A lone tryptophan, the only one in its chain, marks a site of helices, loops and strands on a bacterial homolog of the transcriptional repressor SmtB. The binder facing it is a nanobody, numbered sequentially along its chain. Every structure and every effect on binding described here is computed rather than measured.

Target: MSDCQRPNRPESLPPEHIPRVEELQTVSVLFKQLSDASRLRIFWLLCHCEACGTELAGIVEMTPPAVAHHLRLLRSSHLLVSRREGKEVYYRAADTAQSQALHHMIEEMVEISCPRDGRR

Starting nanobody: QLQLVESGGGLVQPGGSLRLSCEASGFTVSSYTMYWYRQAPGKQRELVAFIDEEGTATYADSVKGRFTISRDNAKNTVYLQMNSLRPEDTAIYYCVTSIRRGGEFDRYWGKGTPVTVSS

A model of the two together, with the target as the first chain:
């Protein structure tokens, strides 16, 4: 009976650095926000300015209801902050690591897809 | 003590041009996004154009191709060149910036400069 030398201690633990599906679900929802080109453009603009929905509509050539739809989706994913000023709600990209990372990723992916300096 | 002082407004005929200036003090114009807004009588305030820290300009659809925002960092001044002016461009024009502090943002407005486009 070899119980003392090889004790019953389990040494196999699950790899804790591999994310579970549930942990990745939150990330997946965040990336779905960026799967629409119009919503992506609205988010990018709000990384560089603050504006209300009607002002954005005048910049992106969309109807105010279409812009409002995208703003609701971006806000529900916590990518925006807002402030009421009079009768209007003004939006800007949240000052969070998530929003900053997505903003930098968008700029890098645009540069890769449409390089300006011609190298490569 | 942040201040924004607009100038260059006036009366002009349709098809004419004006150049608006916004001189900033208390901060550097290249450190923050700078905006031009306008408000016509009886209308909601409208974002016209902005220029970000990198110098990239963005315009409302109603002014694309006619208006140009630019800045002169040496003079700490932002400009709005307005060409091919129309009666519907008649408004008070405001220079605006937004500065973040502690997770909030504060907006600073100039007094405005009136522009009238009249036949």
């Amino acid at each position: 009976m070899s119980d003392c030398q090889r004790p019953n201690r389990p040494e196999s633990l699950p790899p804790e650095h591999i994310p579970r599906v549930e942990e990745l679900q939150t990330v997946s929802v965040l990336f779905k926000q960026l799967s629409d080109a119009s919503r992506l453009r609205i988010f990018w603009l709000l990384c560089h300015c603050e504006a209300c929905g009607t002002e954005l509509a005048g910049i992106v050539e969309m109807t105010p209801p279409a812009v409002a739809h995208h703003l609701r989706l971006l806000r529900s994913s916590h990518l925006l902050v807002s402030r009421r000023e009079g009768k209007e709600v003004y939006y800007r990209a949240a000052d969070t690591a998530q929003s900053q990372a997505l903003h930098h990723m968008i700029e890098e992916m645009v540069e890769i897809s449409c390089p300006r300096d011609g190298r490569r | 003590q942040l201040q924004l002082v607009e100038s260059g407004g006036g009366l002009v005929q349709p098809g004419g041009s004006l150049r608006l200036s916004c001189e900033a003090s208390g901060f550097t114009v290249s450190s923050y996004t700078m905006y031009w807004y306008r408000q016509a009588p009886g209308k909601q305030r409208e974002l016209v154009a902005f220029i970000d820290e990198e110098g990239t300009a963005t315009y409302a659809d109603s002014v694309k191709g006619r208006f140009t925002i630019s800045r002169d960092n040496a003079k700490n001044t932002v400009y709005l060149q307005m060409n091919s002016l129309r009666p519907e461009d008649t408004a008070i024009y405001y220079c605006v910036t937004s500065i973040r502090r502690g997770g909030e943002f504060d907006r600073y407005w100039g007094k405005g400069t009136p522009v009238t486009v009249s036949s």

In the starting model, the binder's CDR1 and CDR2 meet target H48, C49 and E50, while CDR3 reaches E50, R83 and Y90. Framework residues contact target E55, G58, I59 and E61. Each mutant is made from and compared with the reference, the best design so far.

## Mutant 1: D52T/F105K

With D52T/F105K, predicted binding is reduced. In the reference, D52 of CDR2 hydrogen-bonds to target H48, and F105 of CDR3 rests against target E50 and R83. The mutant cannot be placed reliably. Losing the carboxylate or bringing a positive charge near R83 could be responsible.

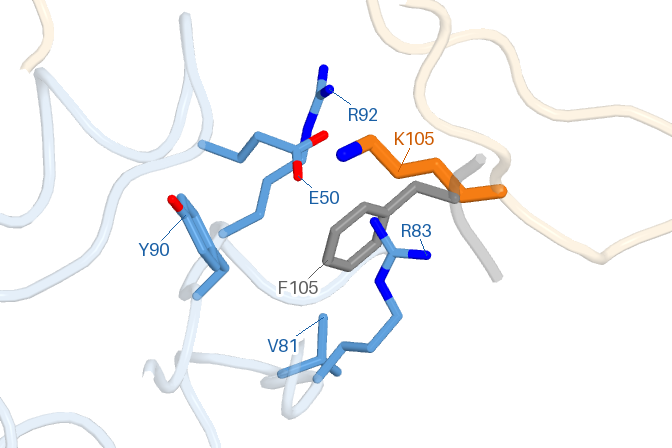
F105K overlaid on the reference pose near target E50, R83 and R92, with the old side chain gray, the new one orange and target residues blue. The close-ups each come from a single predicted structure, whose polar contacts are dashed; a bond that most other predictions lack is treated as absent in the text.

## Mutant 2: T58V

T58V is a far better predicted binder and becomes the reference. Threonine at this CDR2 position only grazes target L45 and I59, whereas valine settles against W44 and L45. The two side chains are nearly the same size, so the gain probably comes from offering a greasy helical surface a methyl group in place of a hydroxyl.

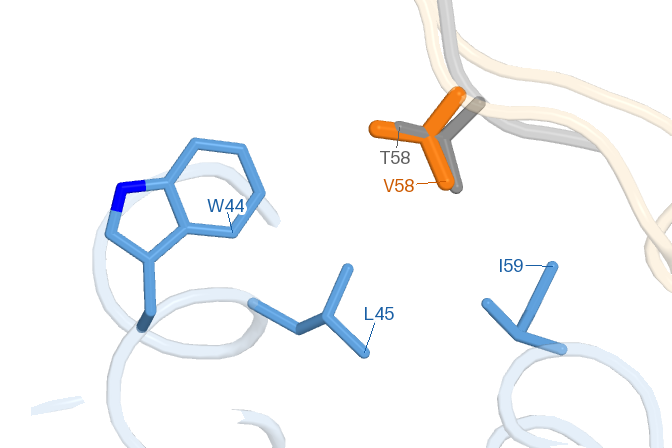
T58V beside target W44, L45 and I59.

## Mutant 3: V58G/F105R

V58G/F105R comes out far behind in the prediction, with no dependable binding mode. Glycine removes the side chain that covers target W44 and L45. In CDR3, arginine replaces a ring lying against target E50, R83 and R92, and the two target arginines may repel it.

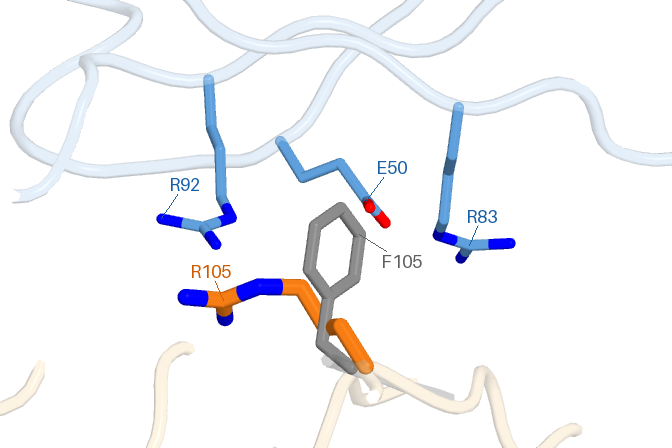
F105R overlaid on the reference pose, with target E50, R83 and R92.

## Mutant 4: V58L/R107K

Predicted affinity is much lower for V58L/R107K, and its placement is uncertain. In the reference, R107 of CDR3 forms a salt bridge with target E50, hydrogen-bonds to its backbone and lies against E85 and Y90. Lysine keeps the charge but lacks the flat guanidinium group, while leucine may fit poorly beside target W44.

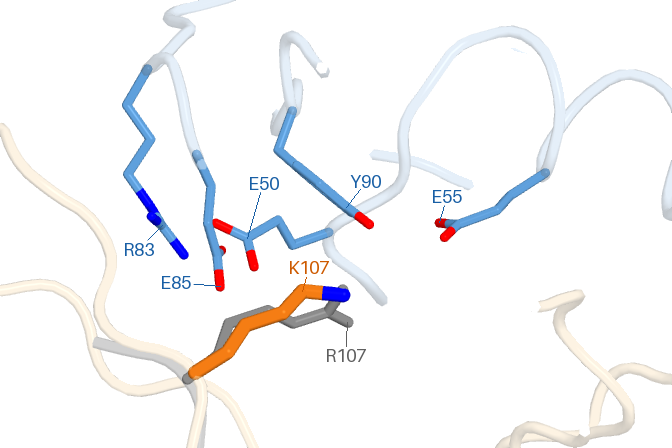
R107K overlaid on the reference pose, with target E50, E85 and Y90.

## Mutant 5: T56V/A57P

The modelled interface deteriorates sharply with T56V/A57P, leaving no well-defined complex. Binder T56 normally leans on target W44, and A57 has no lasting contact. Proline may distort the CDR2 backbone, although the loss of the threonine hydroxyl could also matter.

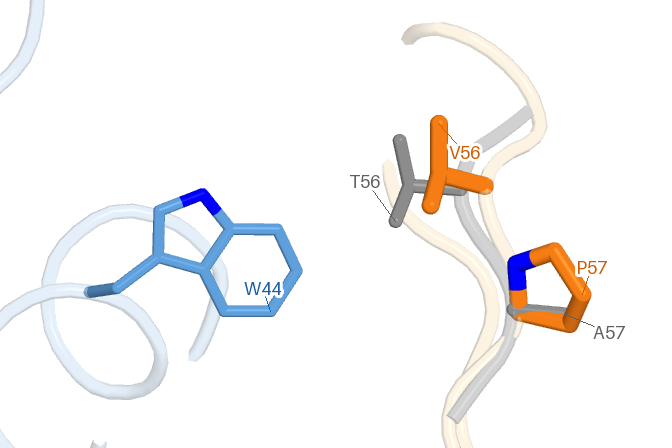
T56V/A57P overlaid on the reference pose beside target W44.

## Mutant 6: T33Y/T56L

T33Y/T56L is a much poorer predicted binder and finds no settled orientation. T33 of CDR1 hydrogen-bonds to the backbone of target H48, a bond that tyrosine's far more distant hydroxyl is unlikely to reproduce. Leucine simultaneously adds bulk next to target W44.

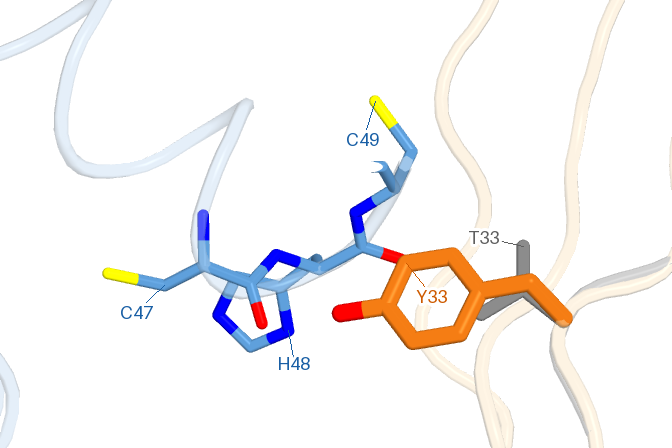
T33Y overlaid on the reference pose, with target C47, H48 and C49.

## Mutant 7: F105L/R107P

For F105L/R107P, predicted binding is greatly reduced, and no trustworthy arrangement emerges. CDR3 gives up both its aromatic ring against target R83 and R92 and its salt bridge to E50. Proline may also reshape the loop.

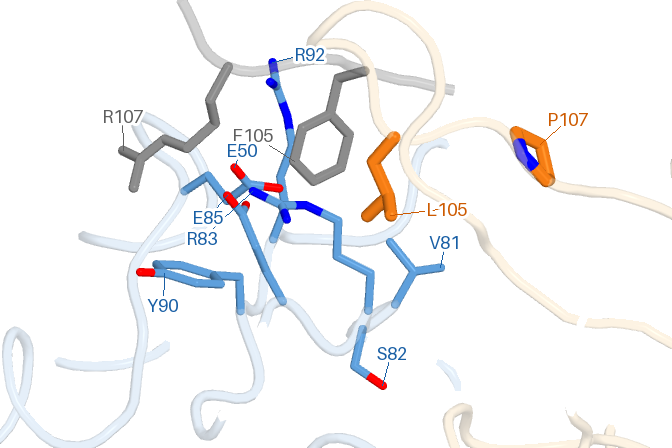
F105L/R107P near target E50, R83, Y90 and R92.

## Mutant 8: Y32N/S98V

Y32N/S98V comes out ahead in the prediction, and both substitutions are carried forward. In CDR3, the hydrogen bond from S98 to target E50 gives way to packing by valine, while binder F105 loses its own contact with E50. Position 32 in CDR1 has no steady contact before or after. Valine is thus the more visible change, but the pair does not isolate its contribution.

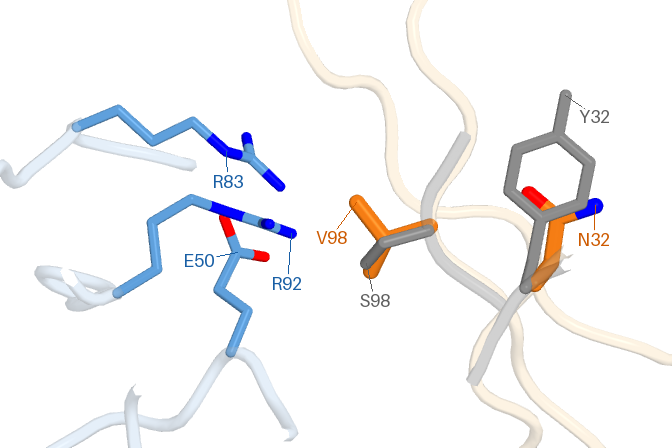
Y32N/S98V with target E50, R83 and R92.

## Mutant 9: F50V/V98Q

F50V/V98Q has much lower predicted affinity. F50 of CDR2 spans target L45, H48 and C49, whereas valine reaches only C49. Glutamine at binder position 98 restores a hydrogen bond to target E50.

Other contacts shift too. Binder T33 loses its bond to target H48, and binder D61 moves its backbone bond from target G58 to I59 while gaining a salt bridge with R41. The new polar contacts apparently fail to offset the losses.

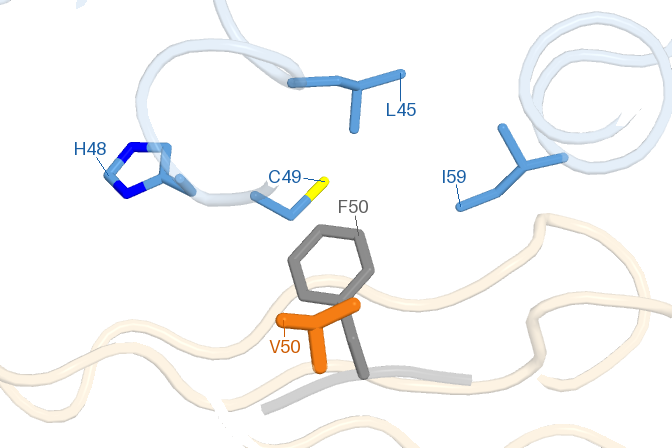
F50V with target L45, H48, C49 and I59.

## Mutant 10: F50L

F50L alone falls far behind in the prediction. Like valine, leucine keeps target C49 but loses L45 and H48. Hydrophobicity therefore seems insufficient here, and the broad face of the ring is probably needed to cover the end of the target helix.

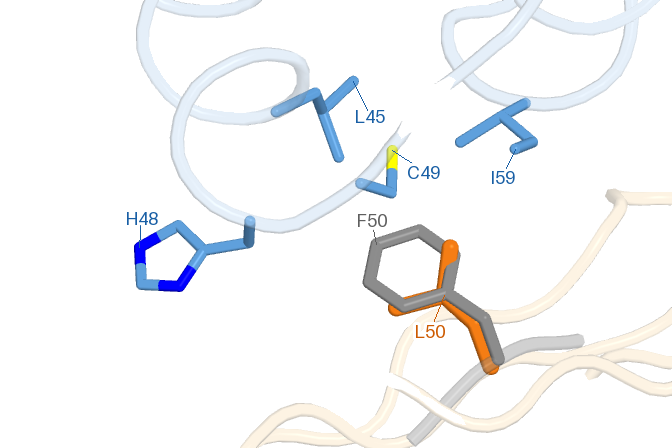
F50L with target L45, H48, C49 and I59.

## Mutant 11: F105W/D106S

The modelled interface improves with F105W/D106S, which becomes the reference. Tryptophan retains the packing against target R83 and R92 and the backbone hydrogen bond to R83. Binder residue 106 only brushes R83 in either form, and V98 loosens from target E50.

The contacts do not explain the gain. An electron-rich indole generally pairs well with arginine, but removing the aspartate may also contribute.

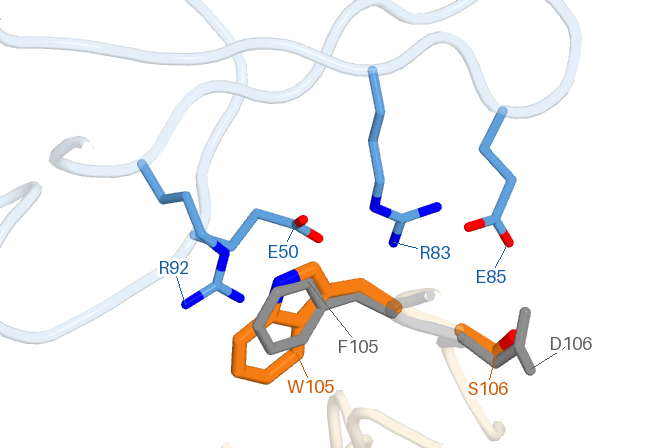
F105W/D106S near target E50, R83, E85 and R92.

## Mutant 12: T56I/W105F

T56I/W105F is a poorer predicted binder. Isoleucine keeps the contact with target W44, and binder D52 gains packing against H48. Phenylalanine still meets target R83 and R92 but lacks the backbone bond. This fits a preference for tryptophan, though T56I could share the cost.

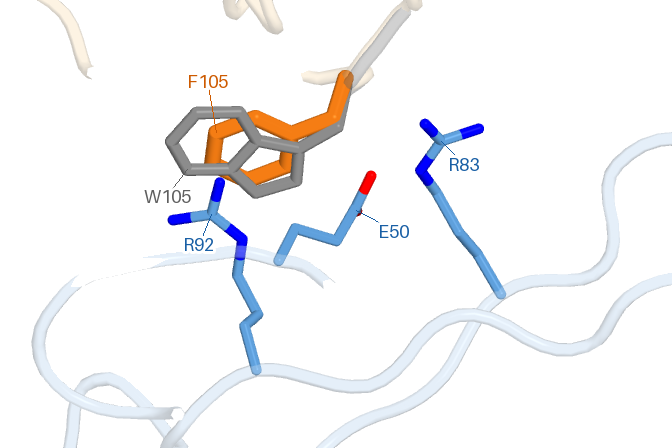
W105F beside target E50, R83 and R92.

## Mutant 13: F50R/D52E

Predicted binding is strongly reduced by F50R/D52E, and the geometry of the complex becomes uncertain. Arginine puts a charge where the ring covered target L45, H48 and C49. Glutamate lengthens the side chain bonded to H48, so both changes may disturb the same small patch.

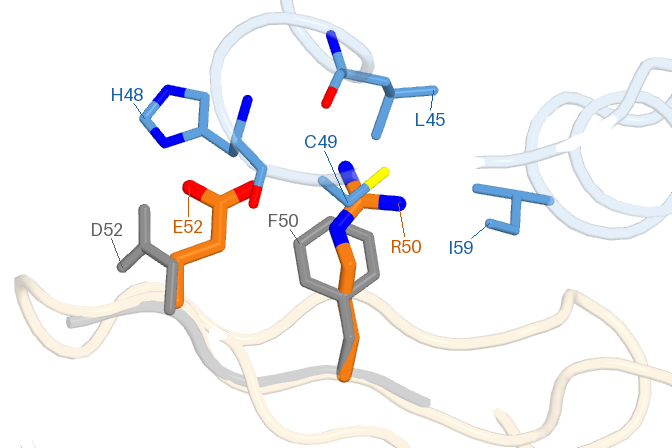
F50R/D52E overlaid on the reference pose, with target L45, H48 and C49.

## Mutant 14: T33N/V58I

With T33N/V58I, the modelled interface deteriorates severely and has no clear arrangement. Asparagine may miss threonine's bond to the backbone of target H48, and isoleucine may crowd W44 and L45. The two effects cannot be separated.

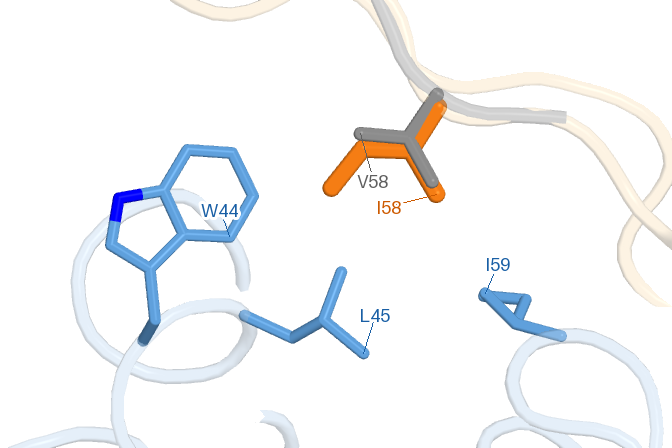
V58I overlaid on the reference pose, with target W44, L45 and I59.

## Mutant 15: D52Q

The single substitution D52Q makes predicted affinity much lower. Aspartate hydrogen-bonds to target H48, whereas the glutamine mutant cannot be positioned with confidence. Since glutamine can also form hydrogen bonds, aspartate's short reach, its charge or both appear important, consistent with the threonine and glutamate mutants.

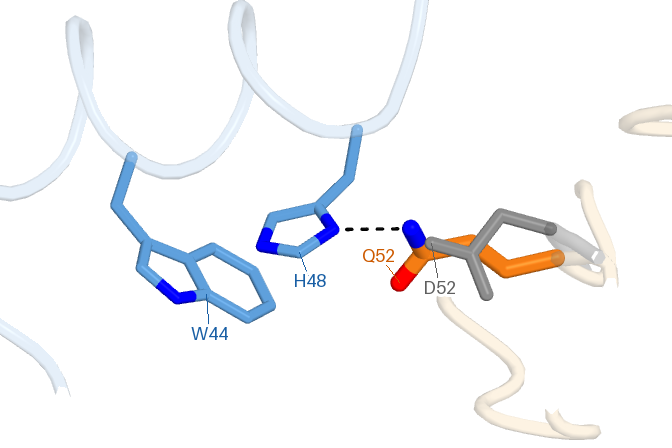
D52Q near target W44 and H48.

## Mutant 16: Y59F/V98Y

Y59F/V98Y ends up far behind in the prediction, without a reliable fit. Both original residues make only glancing contacts: Y59 of CDR2 with target I59, and V98 with target E50, R83 and R92. A tyrosine at 98 may be too large, or the hydroxyl at 59 may support the nanobody's own structure.

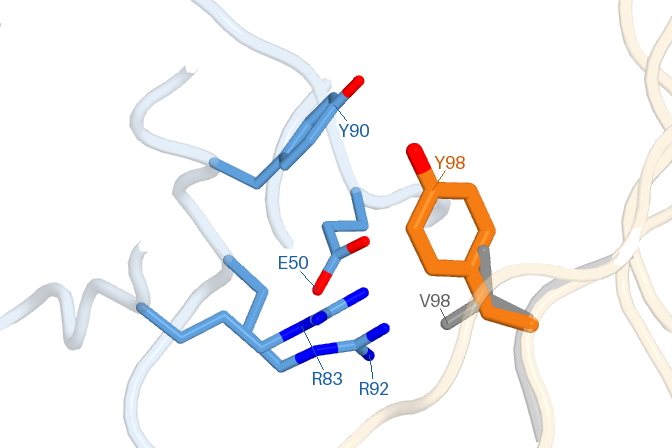
V98Y overlaid on the reference pose, with target E50, R83, Y90 and R92.

## Mutant 17: Y35R/S106Q

Y35R/S106Q yields a far poorer predicted binder whose position is unresolved. Y35 of CDR1 lies against target C49 and hydrogen-bonds to the backbone of E50, while binder S106 hardly reaches R83. Losing the tyrosine is the likelier cause.

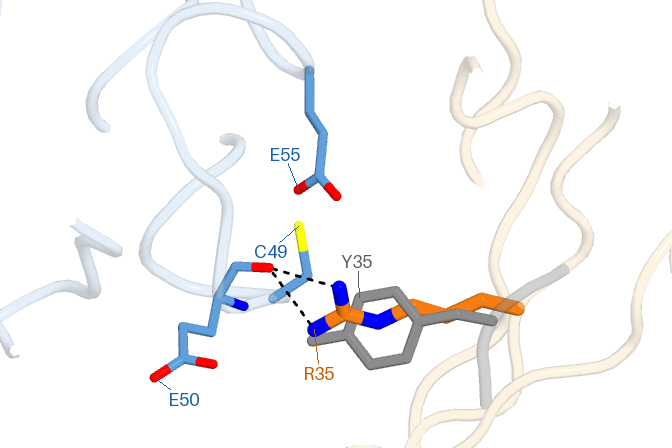
Y35R near target C49, E50 and E55.

## Mutant 18: Y35K/R107S

Predicted binding is greatly reduced for Y35K/R107S, and no convincing complex forms in the model. Both replaced side chains hydrogen-bond to the backbone of target E50, and R107 also pairs with its carboxylate. A flexible lysine and a short serine probably cannot reproduce this hold.

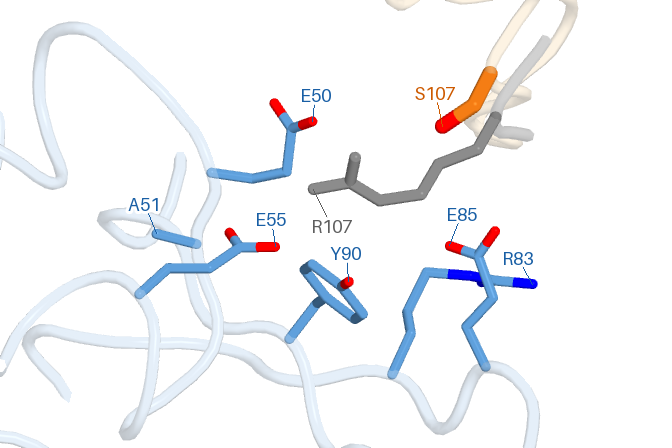
R107S with target E50, R83, E85 and Y90.

## Mutant 19: E54A

E54A leaves predicted binding essentially unchanged and is not carried forward. E54 of CDR2 sits near the like charge of target E107, while alanine has no persistent contact. Any repulsion it relieves seems minor.

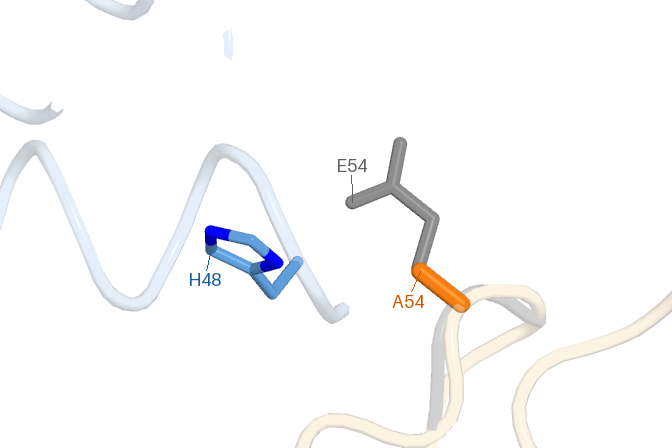
E54A with target H48.

## What the target favors

The best design overall is mutant 11, which carries Y32N/T58V/S98V/F105W/D106S. It is a far better predicted binder than the start, and its interface is modelled with confidence.

Final nanobody: QLQLVESGGGLVQPGGSLRLSCEASGFTVSSNTMYWYRQAPGKQRELVAFIDEEGTAVYADSVKGRFTISRDNAKNTVYLQMNSLRPEDTAIYYCVTVIRRGGEWSRYWGKGTPVTVSS

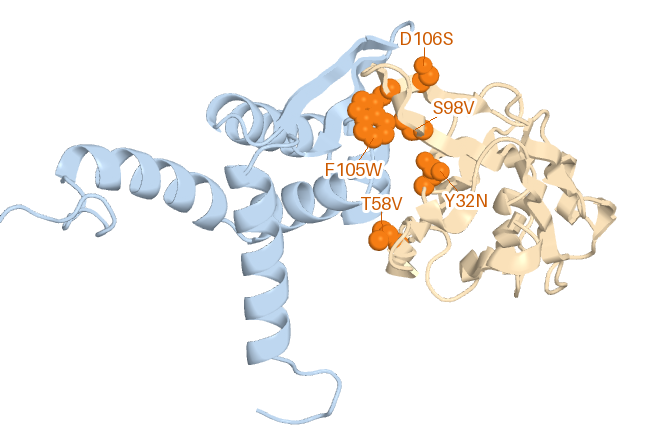
The final complex, with the target pale blue, the binder pale orange and side chains that differ from the start as orange spheres.

The predictions favor a closely fitted core around target H48, C49 and E50. Binder F50 supplies an aromatic face, D52 a short carboxylate, and T33 and Y35 hydroxyls directed at the target backbone, while R107 pairs with E50. Single substitutions support F50 and D52; the evidence for the others comes from pairs. Framework Y37, L47 and D61 also make contacts but are untested.

Beside this core, target W44 and L45 favor a compact hydrophobic valine at binder position 58. Target R83 and R92 appear to prefer a large aromatic residue at 105, with tryptophan alongside S106 faring best. Valine at 98 is favored in combination with N32.

The predictions argue against replacing the ring at 50 with an aliphatic side chain or lengthening the residue at 52. On the less direct evidence of paired substitutions, they also disfavor positive charges at 35, 50 or 105, bulky residues at 33 or 98, and proline at 57 or 107.